# Editing a nanobody against a Shigella leucine-rich repeat protein

The target, from a Shigella leucine-rich repeat domain-containing protein: MLPINNNFSLSQNSFYNTISGTYADYFSAWDKWEKQALPGEERDEAVSRLKECLINNSDELRLDRLNLSSLPDNLPAQITLLNVSYNQLTNLP

The starting nanobody, our binder, numbered sequentially rather than by an antibody scheme: QVQLQESGGGLVQSGGSLRLSCAASRNISDFYAMGWYRQAPGNQRELVASIAKSGRISYVDSVKGRFTISRDIAENTVYLQMNSLNPEDTAVYYCKGHSREDGYSVEYWGKGTQVTVSS

Structure prediction before any mutation:
């Protein structure tokens, strides 16, 4: 695997630390996932709810009825209840 | 209670144009997404176009370049301009509104307007 920019290095870790790393990492991943939305997917609303959940330290995340084909890899770690009902998810076990 | 009312359907010759309107009974800026769907007899209802609260627009490939979704927040109305119509566009067209109500996603649907494209 080759890095996209310069080779992977400690400077990438310093960059995340400068930006308040935990939230920046989540927001960056979610924004990338949002840009890959298929027609009719409401990933912009999903990302809004994800950010709200993380900032408010919520224990519940509701992503129901957003026509989602996938979930982002990084969900807020503190949630204990996830509602993804009425979506088009194909890769959940 | 939210009401969505479609209008502007009708019969048009192939190559023609129609403009659909969807009037909402409440402020459409409260929806996080609005869109147009269509259903031909014997088929599943399918997406045509959507517009997010942010202004992000998406189209199904079969209508790109021919259809344009837009909204007028002051008139509480969403539009679908349909150009270069062909018989495969014949369907009932439905307006959909999506809102967040007490943390839940709620879908609202209009009653539909018939579009018929003759060859």
């Amino acid at each position: 695997m080759l890095p996209i920019n310069n080779n992977f290095s400690l400077s990438q870790n310093s960059f995340y630390n400068t930006i308040s790393g935990t939230y920046a990492d989540y927001f960056s991943a979610w924004d990338k996932w949002e840009k890959q939305a298929l027609p009719g997917e409401e990933r912009d609303e999903a990302v809004s709810r994800l950010k709200e959940c993380l900032i408010n330290n919520s224990d519940e995340l509701r992503l129901d009825r957003l026509n989602l084909s996938s979930l982002p890899d990084n969900l807020p770690a503190q949630i204990t209840l996830l509602n993804v009902s009425y979506n088009q998810l194909t890769n959940l076990p | 209670q939210v009401q969505l009312q479609e209008s502007g359907g009708g019969l048009v010759q192939s190559g023609g144009s129609l403009r659909l309107s969807c009037a909402a009974s409440r402020n459409i800026s409260d929806f996080y997404a609005m869109g147009w769907y269509r259903q031909a007899p014997g088929n599943q209802r399918e997406l045509v176009a959507s517009i997010a609260k942010s202004g992000r627009i998406s189209y199904v490939d079969s209508v790109k370049g021919r259809f344009t979704i837009s909204r007028d927040i002051a008139e509480n109305t969403v539009y679908l301009q349909m150009n270069s119509l062909n018989p495969e566009d014949t369907a009932v067209y439905y307006c959909k509104g999506h809102s967040r109500e007490d943390g839940y996603s709620v879908e609202y649907w209009g009653k539909g307007t018939q579009v018929t494209v003759s060859s």

The site mixes charges. The target's helices and loops present acidic Glu34, Glu42, Asp44, Glu45, Glu52 and Asp64 alongside basic Arg49 and Arg65, with Arg62 on a strand and Pro39 and Leu66 offering nonpolar surface. All structures and binding changes here are a computational model's predictions, not measurements. Each candidate is compared with the best design so far, the parent.

## 1. Y32G/A33R/R100D/D102Q

In the binder, Tyr32 lies against target Glu42, Glu45 and Leu66, and Ala33 against Glu42. Binder Arg100 forms a salt bridge with target Glu52, while Asp102 grazes target Arg62. Does changing all four help or hurt?

It hurts predicted binding, and the model cannot place the candidate reliably. Losing a ring and reversing a paired charge are plausible costs, but neither is isolated.

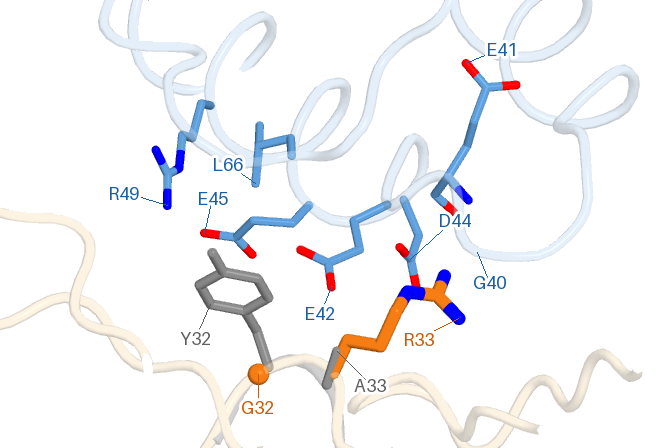
Y32G/A33R on the parent's pose near target Glu42, Glu45 and Leu66, with old side chains gray, new ones orange and target residues blue. Throughout, dashed lines are the polar contacts of just the one model drawn; the description keeps to bonds found in a majority of the models.

## 2. Y104I

The binder's Tyr104, in CDR3, rests against target Arg62 and hydrogen-bonds to it. With isoleucine there, is binding increased, decreased or unchanged?

Predicted binding is decreased, and the pose is uncertain. A branched hydrocarbon may be a poor neighbour for this charged surface.

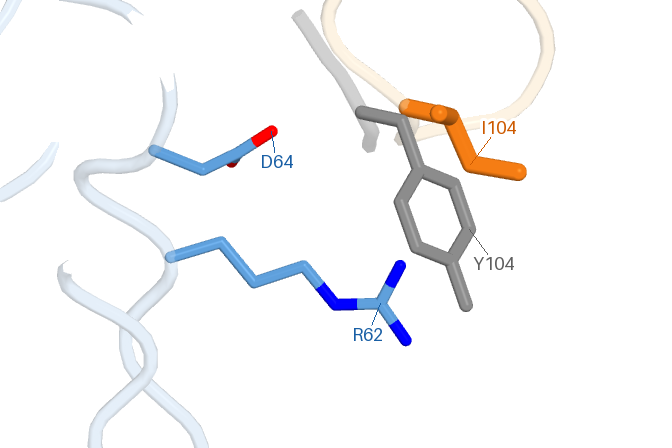
Y104I overlaid on the parent's pose beside target Arg62 and Asp64.

## 3. A52R

The binder's Ala52, in CDR2, only brushes target Asp44. Does arginine favour or disfavour binding?

It does neither in the prediction, so the starting design remains the parent. A positive charge near aspartate looks attractive, but no dependable pose shows them pairing.

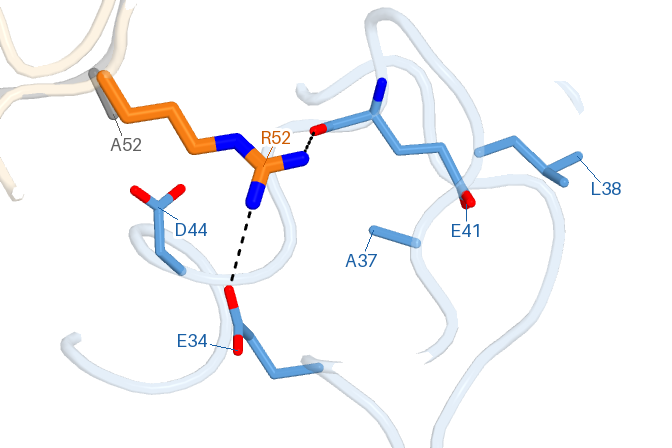
A52R near target Glu34, Glu41 and Asp44.

## 4. S58N

Also in CDR2, the binder's Ser58 lightly touches target Pro39 and Gly40. Will asparagine help or hurt?

It is predicted to hurt. No trustworthy pose emerges, and serine's faint contacts do not explain the loss.

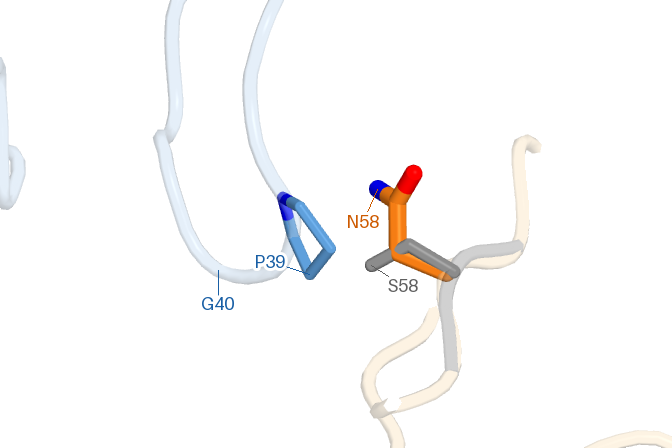
S58N laid onto the parent's pose beside target Pro39 and Gly40.

## 5. S50Q

The binder's Ser50 just reaches target Gly40. Does glutamine raise binding, lower it or leave it unchanged?

It lowers computed binding and leaves the placement in doubt. Perhaps the longer side chain lacks room against the target's loop.

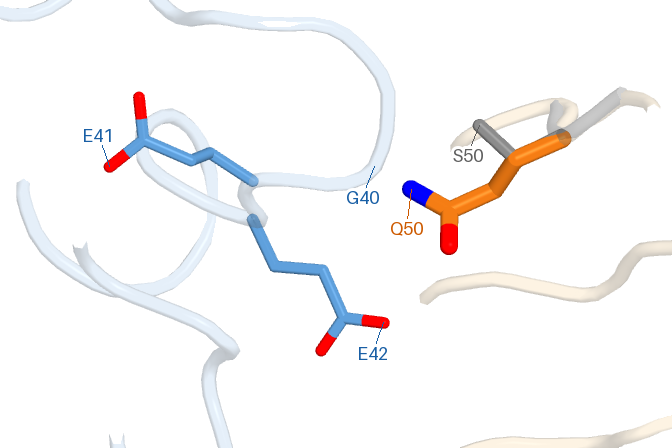
S50Q on the parent's pose near target Gly40, Glu41 and Glu42.

## 6. Y32F/A52R/H98K/S105T

Binder Tyr32 contacts target Glu42, Glu45 and Leu66, and binder Ala52 skims Asp44. In CDR3, His98 hydrogen-bonds to target Glu42 and the Arg65 backbone, while Ser105 bonds to target Arg49 and Asp64. Does this combination favour binding?

It favours predicted binding and becomes the parent. Phe32 keeps target Glu45 and Leu66 but leaves Glu42, which now forms a salt bridge with Lys98. Lys98 retains the backbone bond, and Thr105 preserves serine's contacts. Arg52 lies against target Asp44 and bonds to the Glu41 backbone. Elsewhere, binder Ser54 gains a hydrogen bond to Asp44, and binder Leu47 loses Pro39. Positive charge plausibly suits this acidic stretch, although the candidate cannot apportion credit.

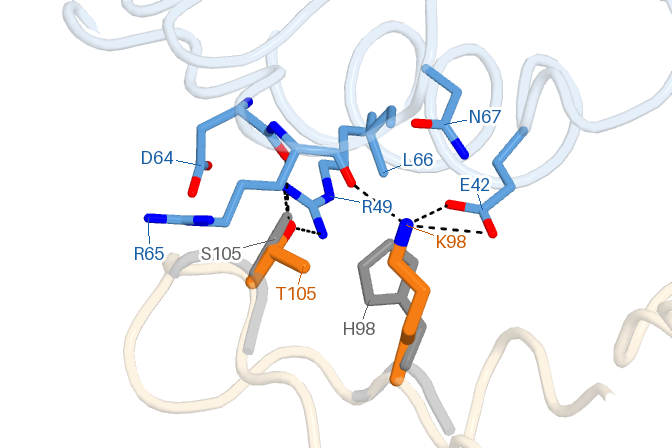
H98K/S105T among target Glu42, Arg49, Asp64 and Arg65.

## 7. R52K/Y59W/R100E/G103W

Binder Arg52 holds the target's Glu41 backbone, and Arg100 pairs with target Glu52 while sitting near Arg49. Binder Tyr59 grazes target Pro39, and Gly103 grazes Arg49, Arg62 and Asp64. Do these edits help or hurt?

They hurt predicted binding badly, leaving no reliable pose. Glutamate at 100 could repel target Glu52 and the tryptophans could crowd the interface, but the causes are inseparable.

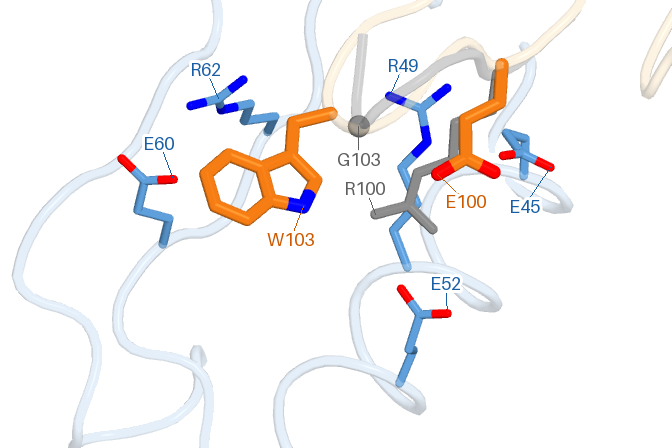
R100E/G103W overlaid on the parent's pose near target Arg49, Glu52 and Arg62.

## 8. G103D

The binder's Gly103 has only glancing contact with target Arg49, Arg62 and Asp64. Is binding increased, decreased or unchanged with aspartate?

Modelled binding is essentially unchanged, and the parent stays. Asp103 forms no salt bridge and lands near the like charge of target Glu52, while binder Ser58 gains a hydrogen bond to the target's Gly40 backbone. These effects may cancel.

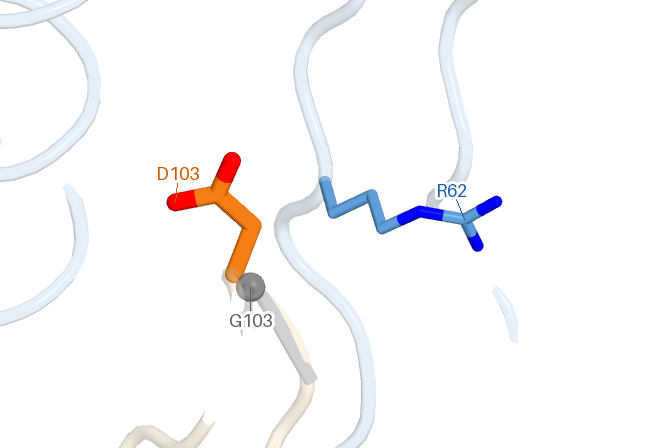
G103D beside target Arg62.

## 9. F32Y

The binder's Phe32, in CDR1, sits against target Glu45 and Leu66. Does restoring the tyrosine hydroxyl favour or disfavour binding?

It disfavours predicted binding, and the pose becomes uncertain. This reversal isolates a benefit of phenylalanine in this parent, perhaps because a hydroxyl is awkward to bury beside Leu66.

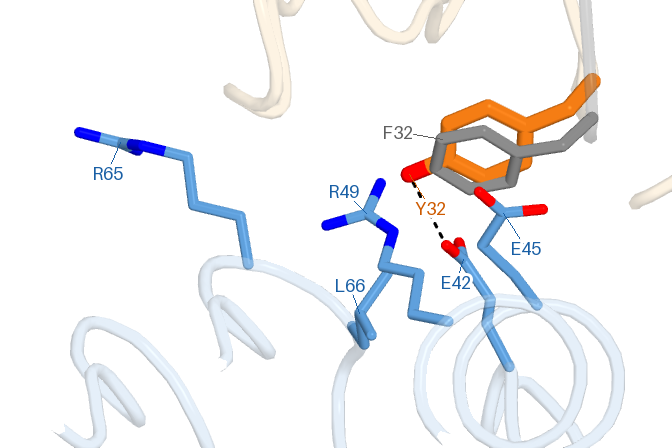
F32Y near target Glu42, Glu45 and Leu66.

## 10. F32G

Now the same binder ring, resting on target Glu45 and Leu66, is removed entirely. Does that help or hurt?

It hurts predicted binding severely, with no secure placement. Glycine gives up the contact surface and may loosen the loop. Together with tyrosine, this suggests a preference for a nonpolar ring.

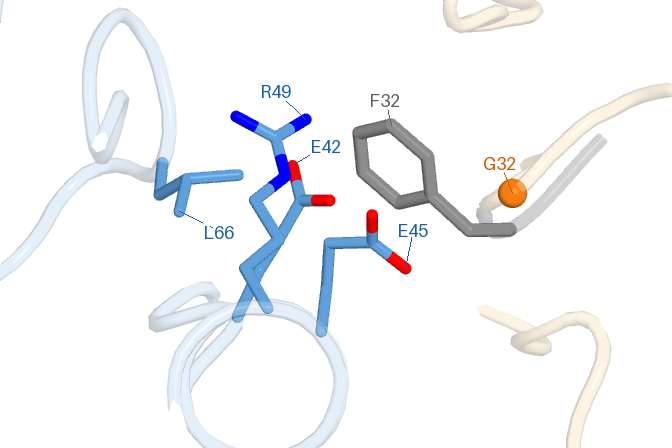
F32G near target Glu45, Arg49 and Leu66.

## 11. K98R

The binder's Lys98 bridges to target Glu42 and bonds to the Arg65 backbone. Does arginine increase binding, decrease it or leave it alone?

Computed binding is greatly decreased, and the docking is unreliable. The charge is the same, so shape probably matters: arginine's broad tip may not fit where lysine's compact amine does.

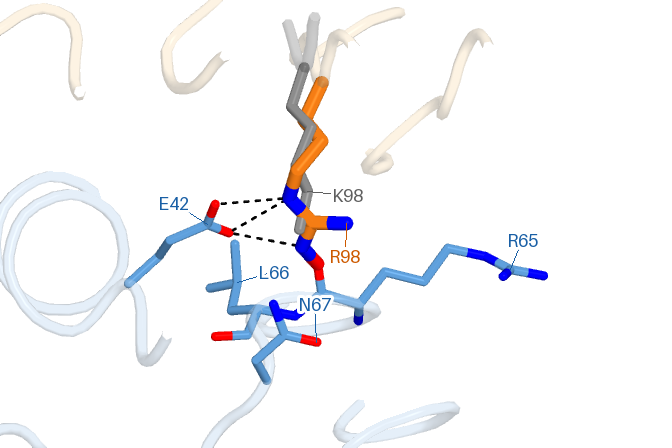
K98R near target Glu42, Arg65 and Leu66.

## 12. S54R/G103N/Y104F/E107D

Binder Ser54 hydrogen-bonds to target Asp44, and Tyr104 to target Arg62. Binder Gly103 skims Arg62 and its surroundings, while Glu107 leans on target Arg65. Is this set favourable or unfavourable?

It strongly disfavours predicted binding, and no convincing pose is found. Two hydrogen-bonding hydroxyls disappear and an acidic side chain shortens, but no single edit can be blamed.

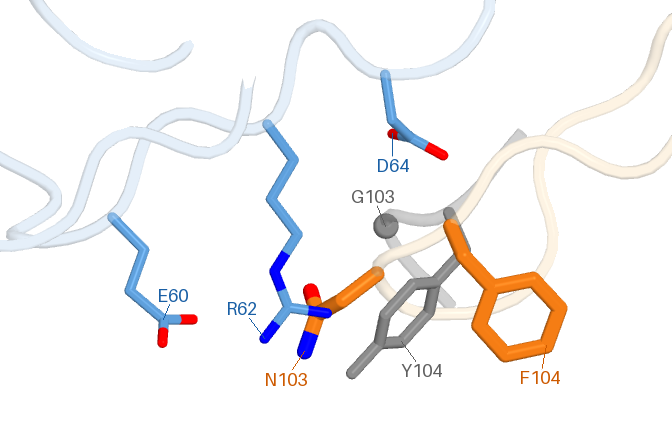
G103N/Y104F laid onto the parent's pose near target Glu60, Arg62 and Asp64.

## 13. G103L

We return to binder Gly103, at the edge of target Arg49, Arg62 and Asp64. Will leucine help or hurt?

The model predicts that it hurts greatly and cannot settle on a pose. Since aspartate is tolerated, glycine itself is not essential. Nonpolar bulk among charges is the likelier problem.

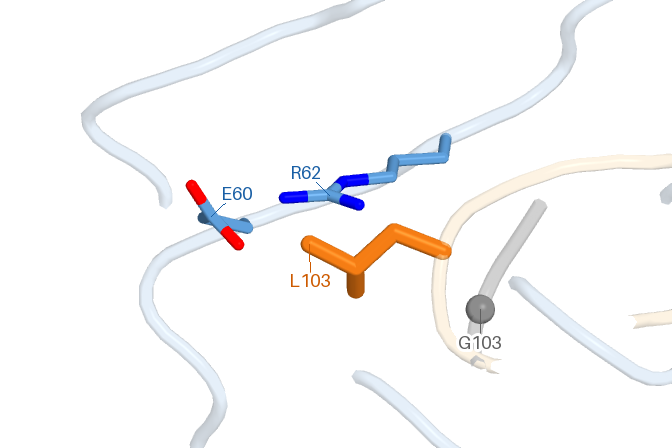
G103L on the parent's pose near target Glu60 and Arg62.

## 14. T105Q

The binder's Thr105 hydrogen-bonds to target Arg49 and Asp64, partly through backbone atoms, and nestles against Asp64 and Arg65. With glutamine, does binding rise, fall or hold?

Predicted binding falls sharply, and the pose is doubtful. Serine and threonine both hold a hydroxyl close to the backbone, whereas glutamine probably overshoots this close-set network.

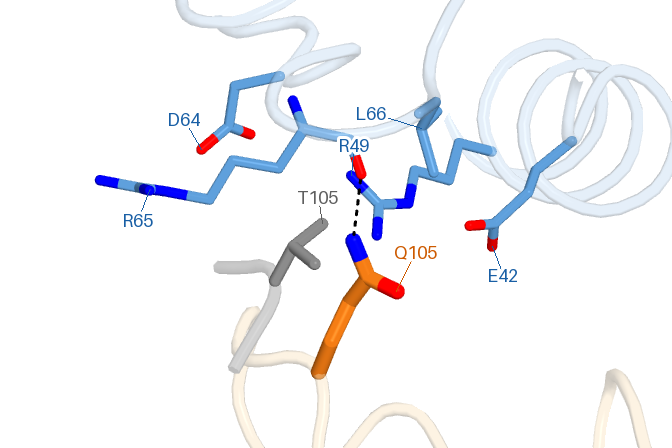
T105Q among target Arg49, Asp64 and Arg65.

## 15. Y104S

The binder's Tyr104 still lies against target Arg62 and hydrogen-bonds to it. Does serine favour or disfavour binding?

It strongly favours predicted binding and is carried into the parent. Yet Ser104 only brushes target Arg49, Arg62 and Asp64, so contacts do not explain the gain. A small polar residue may let CDR3 settle in a way that tyrosine does not, nor isoleucine in the earlier parent.

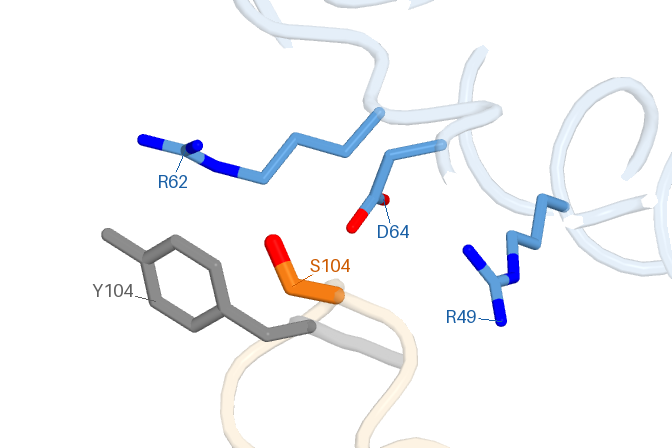
Y104S near target Arg49, Arg62 and Asp64.

## 16. S58N

In the present parent, binder Ser58 makes slight contact with target Pro39 and Gly40. Does asparagine help or hurt here?

It helps predicted binding and is kept. Asn58 touches the same residues just as lightly, so the reason is unclear. This edit hurt the starting design's predicted binding, so its effect depends on the surrounding sequence.

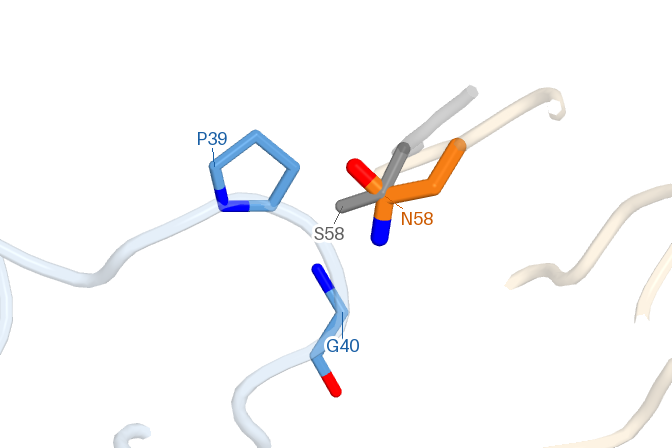
S58N beside target Pro39 and Gly40.

## What the target asks of a binder

The best design carries Y32F/A52R/S58N/H98K/Y104S/S105T. Its modelled interface is confident, and it is predicted to bind far better than the start.

Its sequence: QVQLQESGGGLVQSGGSLRLSCAASRNISDFFAMGWYRQAPGNQRELVASIRKSGRINYVDSVKGRFTISRDIAENTVYLQMNSLNPEDTAVYYCKGKSREDGSTVEYWGKGTQVTVSS

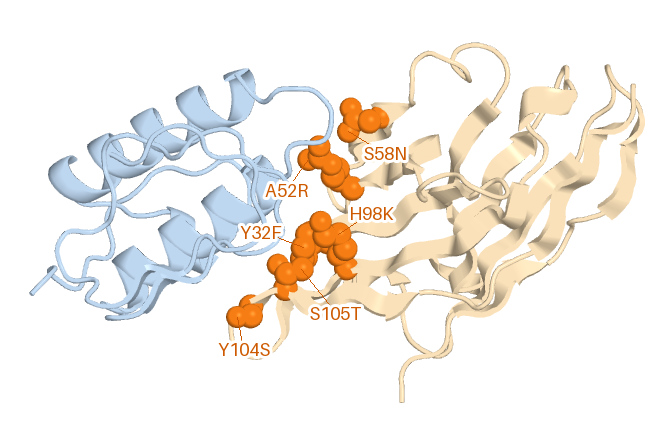
The whole final complex, with the target pale blue, the binder pale orange and side chains differing from the start as orange spheres.

The predictions favour basic binder residues facing the target's acids. Arg52 pairs with Asp44, Arg56 with Glu34, and Lys98 with Glu42. Arg100 pairs with Glu45 and Glu52 and hydrogen-bonds to Ser48, despite nearby Arg49. In the opposite sense, binder Glu107 pairs with target Arg65. Several of these assignments rest on the modelled structure rather than on isolated edits.

Shape appears to matter as much as charge. The model favours phenylalanine at binder position 32 against target Glu45 and Leu66, and lysine at 98. Short hydroxyl side chains serve at 54, facing Asp44, and at 105, facing Arg49 and Asp64. Serine is preferred at 104, glycine or aspartate suits 103, and asparagine at 58 helps only in the later background.

The predictions argue against glycine or tyrosine at 32, arginine at 98, glutamine at 50 or 105, and bulky nonpolar residues at 103 and 104, beside the target's charged Arg62 and Asp64.